The starting design was a helical minibinder of 77 residues, modelled against a GNAT family acetyltransferase from unclassified Candidatus Bathyarchaeota. It sat with its second and fourth helices against the target's strands and adjoining loops. All structures and binding outcomes here were computed from models of the complex, not measured.

Target sequence: MAIPPLRNGSMQIVKETSGCQTLYRLIDGEVDQPLGRAVISENDGQVRFHTLYVEPGWRGRGYRKALMKAVLREGGDKIISLCTGFGNVPFFERYGFEITEATDTLVFMKRGSLKP

Starting binder: MESIEEEIAELLGDFGDDDNVAFAIDFIARYGGSPKLFKRFISLLSKRQLKTLKKAAREYIRVENSDAIRRFLKLLD

Co-folded model of the target and the binder:
Amino acid sequence: MAIPPLRNGSMQIVKETSGCQTLYRLIDGEVDQPLGRAVISENDGQVRFHTLYVEPGWRGRGYRKALMKAVLREGGDKIISLCTGFGNVPFFERYGFEITEATDTLVFMKRGSLKP
Amino acid sequence: MESIEEEIAELLGDFGDDDNVAFAIDFIARYGGSPKLFKRFISLLSKRQLKTLKKAAREYIRVENSDAIRRFLKLLD
């Protein structure tokens, strides 16, 4: 049986691990290159969220949400910390991150374990 | 995969007009700070981007101590 193609639903996230770091690459089947990525690392059961990036021409399509969900699907039961700019704070707050410290330019945030 | 460094360098090249400077600083703080890698990052940035990165790096070490960021700052001075 052939699986019908989904013209607008061919997004895939491919996970690649190197040492303590894991790279999530967002690939859309309509484009022959990765359109976004998330990078995390894990040490001693704690996760650091290093970057979340979507190519400028492809923003606003839910791709950051998809990358975040992929990260949380595998690491959401762990403490996750990050450092980000103020413009990204509302996005991370939607996923349970809370501000722990802020400077003029930087916001440090932390997410605890998911509630059962 | 061969080069998380290359992907971060592309991000650094794009961060000059958005809020990704914090991710760039965090990468520098955690990746380890070879002078060669730091000089490569600096060579990809405009004067405006360098000014922003320098300010952010100074702010970062007030919150989270990092020898890598301190070494990076020395290369910017």

The binder's helix 2 lay along target H50, T51 and C83, while helix 4 covered target T103 to F108. Binder D26, Y60 and E64 converged on target R48.

The first mutant combined M1G, E10H and F23Q. M1, at the binder's tip, had rested on target E16, E10 in helix 1 had grazed target R37, and F23 in helix 2 had packed against target H50, T51, L52 and F92. The thing to know about these swaps is that they strengthened the predicted interaction, making this the incumbent. H10 settled against target R37 and Y53, while G1 and Q23 made only glancing contact. The new histidine packing may have helped, though no swap was isolated.

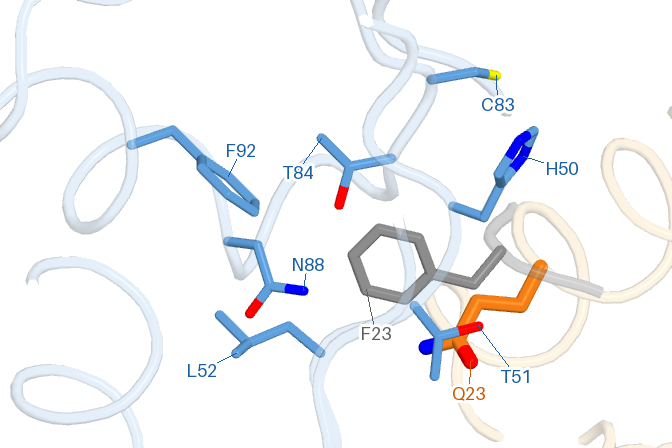
F23Q near target H50, T51, L52 and F92, with the old side chain gray, the new one orange and target residues blue. In every panel, a dashed line is a polar contact in that particular model; the text goes by what most predictions agree on, which may be fewer bonds.

Next came E7M and E59T. E7 in helix 1 had brushed target T51; E59 in helix 4 had lain along target T103 to T105, hydrogen bonding to both threonines. Predicted affinity showed a steep decline from the incumbent. M7 only skimmed target R37, and T59 kept just its packing on target T103 and a bond to T105. The shorter side chain covered less of that loop, a possible cost, but the methionine could also have been responsible.

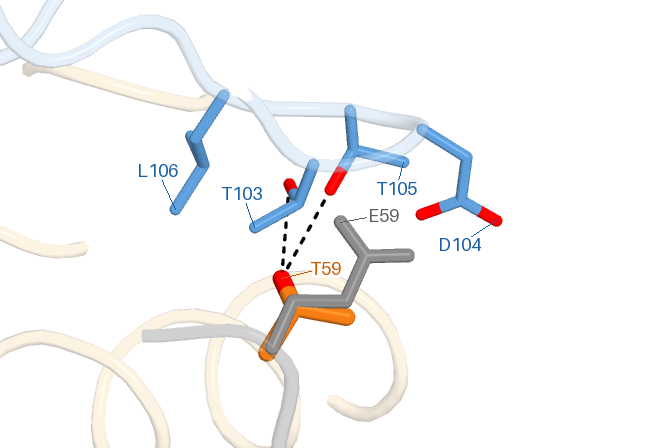
E59T beside target T103, D104, T105 and L106.

A56S was paired with E64K. A56 in helix 4 had lightly touched target T105 and L106, and E64, just past that helix, had formed a salt bridge with target R48 and packed on F108. Per the model, the pair probably lowered affinity sharply. No reliable pose emerged. A lysine facing the target's arginine would replace attraction with repulsion, a plausible cause, although the serine was not tested separately.

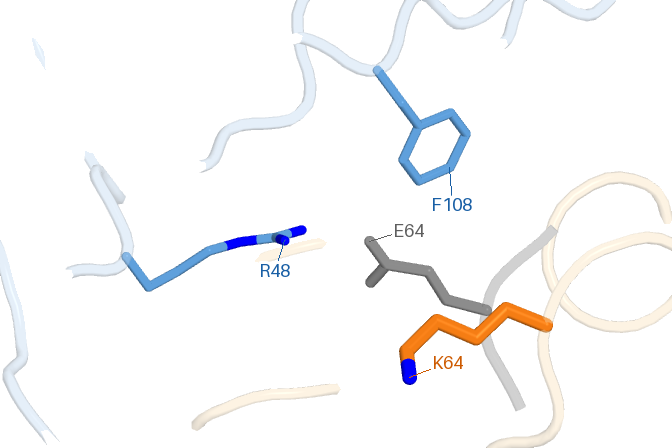
E64K near target R48 and F108, with the mutant laid onto the earlier design's pose.

Q23N and V63Y followed. Q23 had skirted target H50 to L52, and V63 in helix 4 had rested on target E101 and F108. When assessed in the model, this binder underperformed the incumbent. N23 barely reached target H50, while Y63 added target T103 to the valine's contacts. The shorter amide or the bulkier ring may have fitted less well, but the contacts did not settle which.

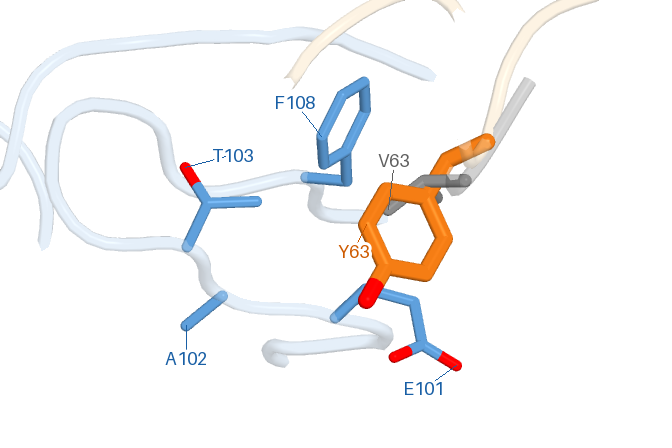
V63Y among target E101, T103 and F108.

K55T and Y60F both altered helix 4. K55 had bonded to target D104 and T105; Y60 had hydrogen bonded to target R48 and packed on C83, L106 and F108. The binder bearing both was predicted to perform like the incumbent, which stayed in place. T55 lost contact and binder D26 lost its salt bridge to target R48, but F60 kept all three packing partners. The ring therefore seemed to matter more than its hydroxyl or the lysine.

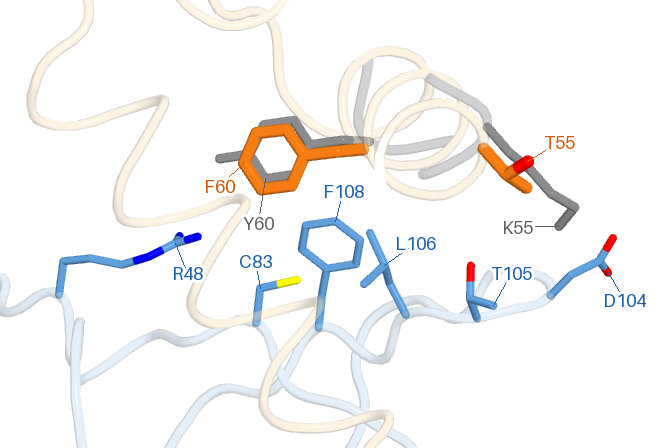
Y60F and K55T with target R48, C83, D104, L106 and F108.

Another mutant carried F27H, R30H and L53V. In helix 2, R30 had bonded to target Q21 and leaned on H50, while F27, like L53 in helix 4, had no regular target partner. Together the swaps strengthened the predicted interaction and were carried forward. H27 packed on target H50 and bonded to T51, H30 packed on target R48 and H50 and bonded to R48, and V53 stayed clear. Histidine offers a flat ring that also hydrogen bonds, which plausibly suited this polar patch, as might removing a positive charge near target R48.

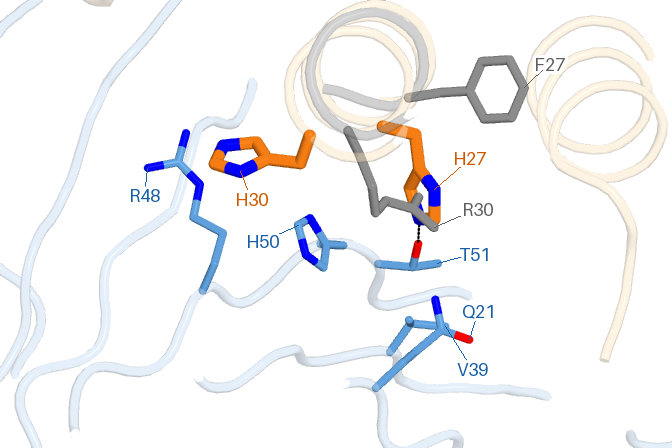
R30H and F27H around target Q21, R48, H50 and T51.

H27Q and H30K then replaced those two histidines, which had engaged target R48, H50 and T51. The affinity prediction marked a decline from the incumbent. Q27 still bonded to target T51 but no longer packed on H50, and K30 touched target H50 without engaging R48. This supported the idea that rings fitted here better than flexible chains.

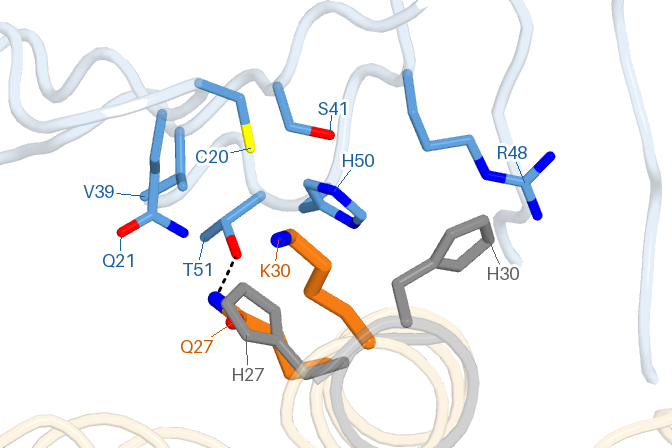
H30K and H27Q near target R48, H50 and T51.

D26H was tried with Y60N. D26 in helix 2 had made a salt bridge to target R48 and a hydrogen bond to H50; Y60 had bonded to target R48 and covered C83, L106 and F108. According to the model, affinity probably fell a long way. H26 packed on target H50 and C83 without either polar bond, and N60 scarcely reached target L106. Losing the acid, the aromatic packing or both could explain it.

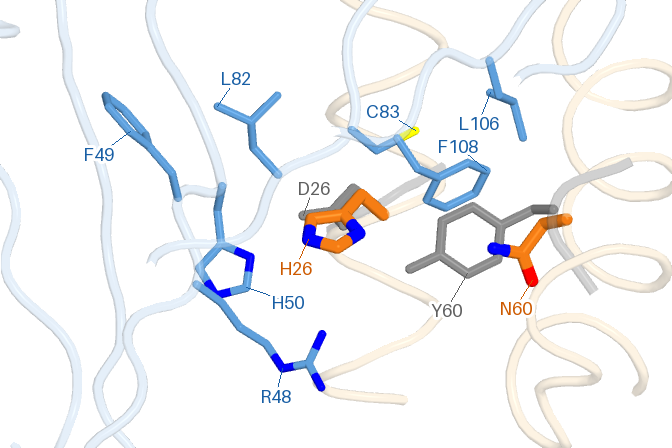
D26H and Y60N facing target R48, H50, C83, L106 and F108.

D26L, K55E and Y60L removed the same acid and ring, along with the lysine that had paired with target D104. On assessment, the modelled binder fell far short of the incumbent. It had no dependable pose from which to read contacts. Leucine could not supply the polar bonds of either D26 or Y60, and E55 would have brought like charge toward target D104, so several causes were possible.

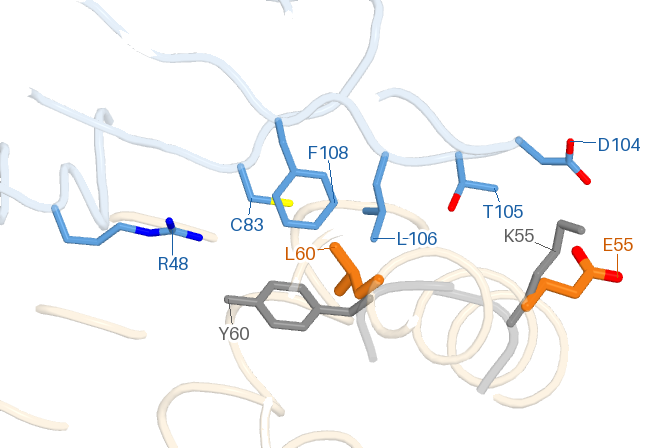
Y60L and K55E near target D104, L106 and F108, overlaid on the earlier design's pose.

E2Q and F15V came next. E2, near the binder's tip, had only grazed target R37, and F15 in helix 1 had made no lasting contact. The binder bearing them outperformed the incumbent in the prediction and replaced it. Q2 packed on target L23, while V15 remained off the interface. Binder D14 and D17 gained salt bridges to target R37 and R59 respectively, and binder H10 gained a backbone bond to target R37, suggesting that helix 1 had seated better.

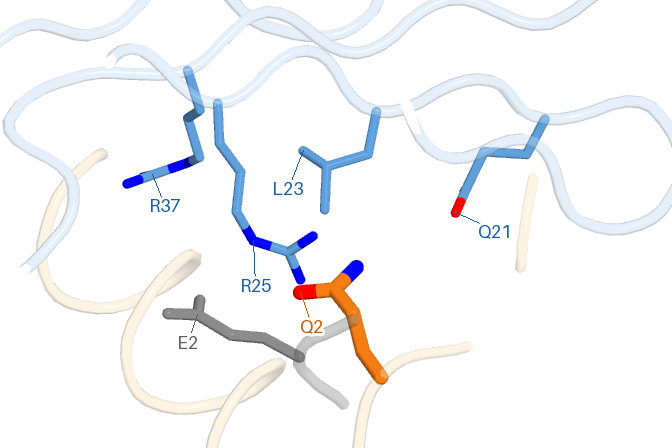
E2Q beside target L23, R25 and R37.

Q23R and Y31S both lay in helix 2. Q23 had by now packed on target T51 and bonded to the L52 backbone; Y31 had rested on target Q21 and H50, bonding to the latter. The main point about this pair is that it weakened the predicted interaction. R23 found the target's F49 backbone and packed on T51 and T84, but S31 touched nothing consistently. Loss of the tyrosine's contacts was a likely contributor.

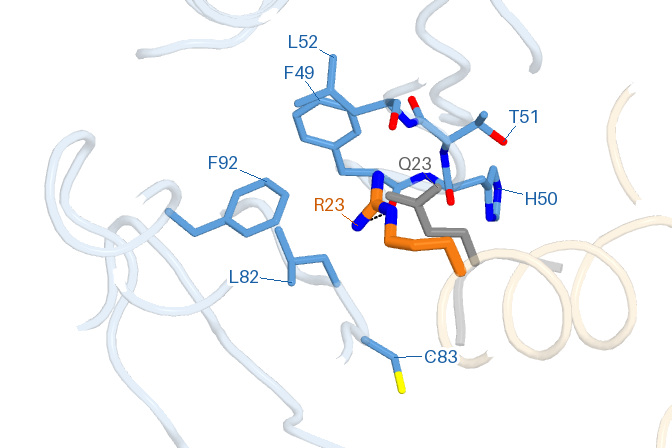
Q23R near target F49, H50, T51 and L52.

D14L, P35L and T52A were combined. D14 in helix 1 had paired with target R37, whereas P35 in helix 3 and T52 in helix 4 had no steady partners. Predicted affinity showed no real departure from the incumbent, and the swaps were not kept. L14 packed on target T51 and Y53, perhaps offsetting the lost salt bridge. The other two stayed away from the target.

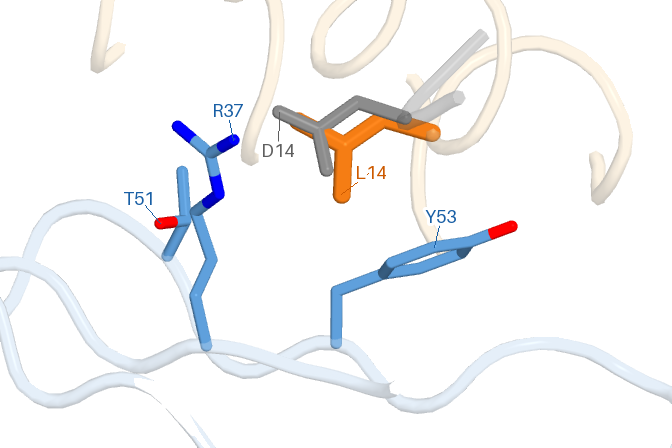
D14L with target R37, T51 and Y53.

D19E accompanied E59R. D19 in helix 2 had bonded to target G85, G87 and N88, and E59 had spanned target T103 to L106. Per the model, these probably did not alter affinity much, so the incumbent stood. E19 preserved those bonds and added the target's F86 backbone. R59 on the binder gave up the threonine hydrogen bonds but formed a salt bridge with target D104, apparently an even trade.

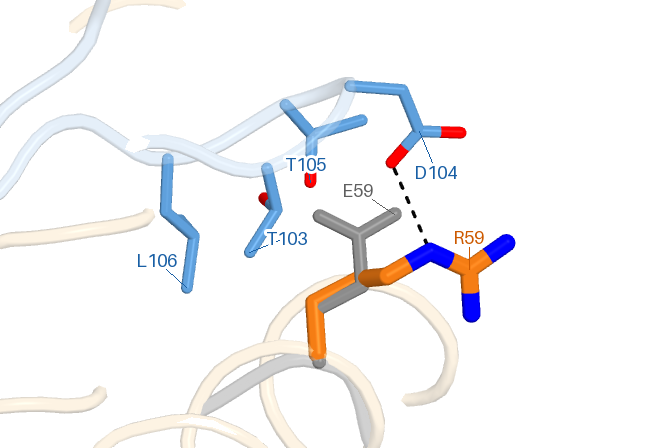
E59R along target T103, D104, T105 and L106.

D19E appeared again with Q2F and E6D. Besides D19's hold on the target's G85 to N88 stretch, Q2 had touched target L23 and E6 in helix 1 had paired with target R25. Assessed computationally, this binder performed like the incumbent and was set aside. F2 still packed on target L23, E19 behaved as before, and the shorter D6 lost its salt bridge, which thus seemed dispensable.

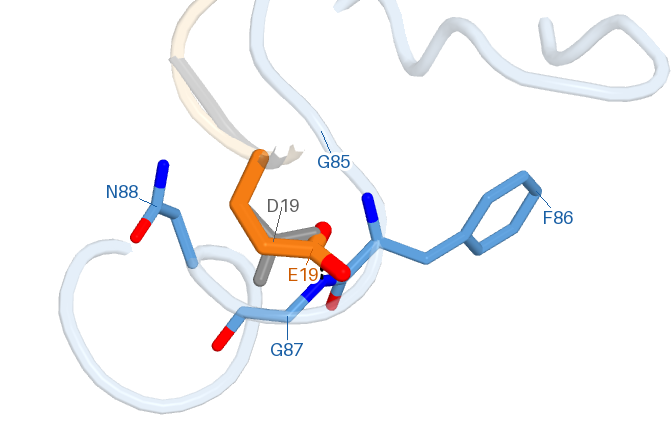
D19E against target G85, F86, G87 and N88.

N20T and Y31R changed opposite ends of helix 2. N20 had hydrogen bonded to target N88, and Y31 had engaged target Q21 and H50. The binder bearing them was predicted to underperform the incumbent. T20 only brushed target Y53, and R31 bonded to target Q21 but left H50. Both replacements of Y31 had lost that histidine contact, hinting that it mattered, though each came with another swap.

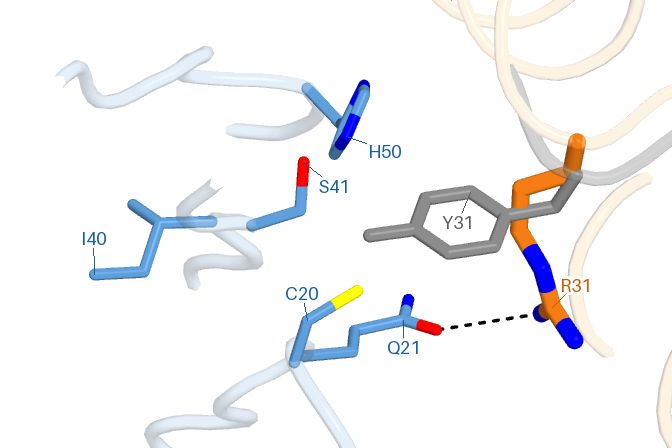
Y31R near target Q21 and H50.

Q23I and D26M put nonpolar side chains where helix 2 had bonded to the target's L52 backbone, R48 and H50. What stood out was a greatly weakened predicted interaction. The pose shifted: I23 barely met target N88, M26 lay on target C83 and T84, and the salt bridges from binder D14 and D17 disappeared. The original polar bonds had probably helped hold the binder in register.

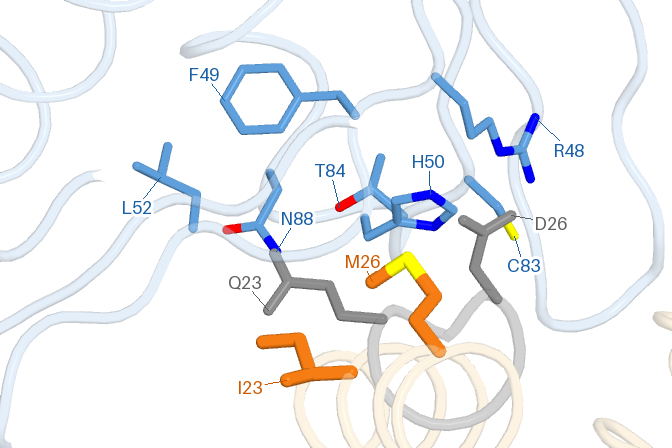
D26M and Q23I among target R48, H50, L52, C83, T84 and N88.

E6D was also combined with E59D and R62M. E6 had paired with target R25, E59 had followed target T103 to L106, and R62 in helix 4 had skimmed target T103. Computed affinity stayed about level with the incumbent, which was retained. D6 again lost contact and M62 remained marginal. D59 kept the hydrogen bonds to target T103 and T105, suggesting that a shorter acid sufficed.

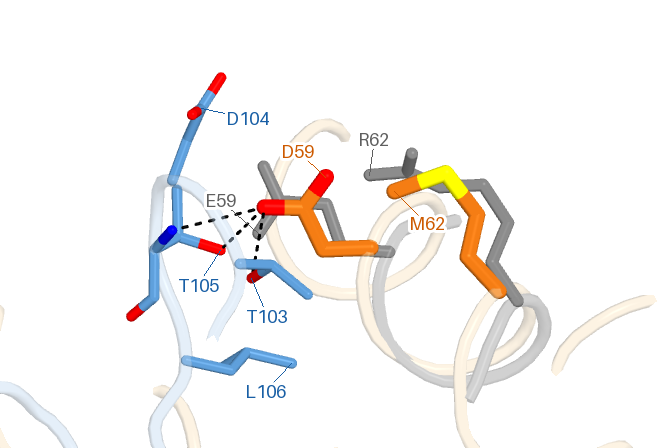
E59D and R62M beside target T103 to L106.

The best design overall carried M1G, E2Q, E10H, F15V, F23Q, F27H, R30H and L53V. It was predicted to bind far better than the start, with a confidently modelled interface.

Final binder: GQSIEEEIAHLLGDVGDDDNVAQAIDHIAHYGGSPKLFKRFISLLSKRQLKTVKKAAREYIRVENSDAIRRFLKLLD

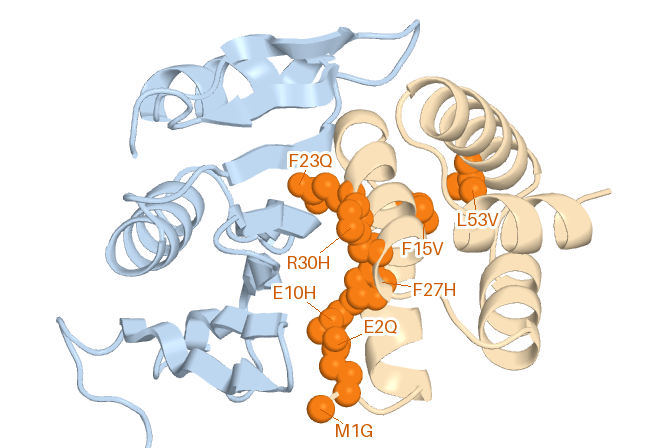
The final complex, with the target pale blue, the binder pale orange and side chains that differ from the start as orange spheres.

The predictions favored polar and aromatic side chains around target R48 and H50: acids at binder positions 26 and 64, histidines at 27 and 30, tyrosine at 31 and glutamine at 23. They also favored an aromatic ring at binder position 60, over target C83, L106 and F108. Because swaps came in groups, these preferences were inferences. Binder position 19 accepted either acid, position 59 accepted glutamate, aspartate or arginine, and the salt bridges from positions 6, 14 and 55 looked expendable. The changes to avoid were those accompanying the largest predicted losses: replacing D26, removing the ring at 60, placing lysine at 64, and pairing methionine at 7 with threonine at 59.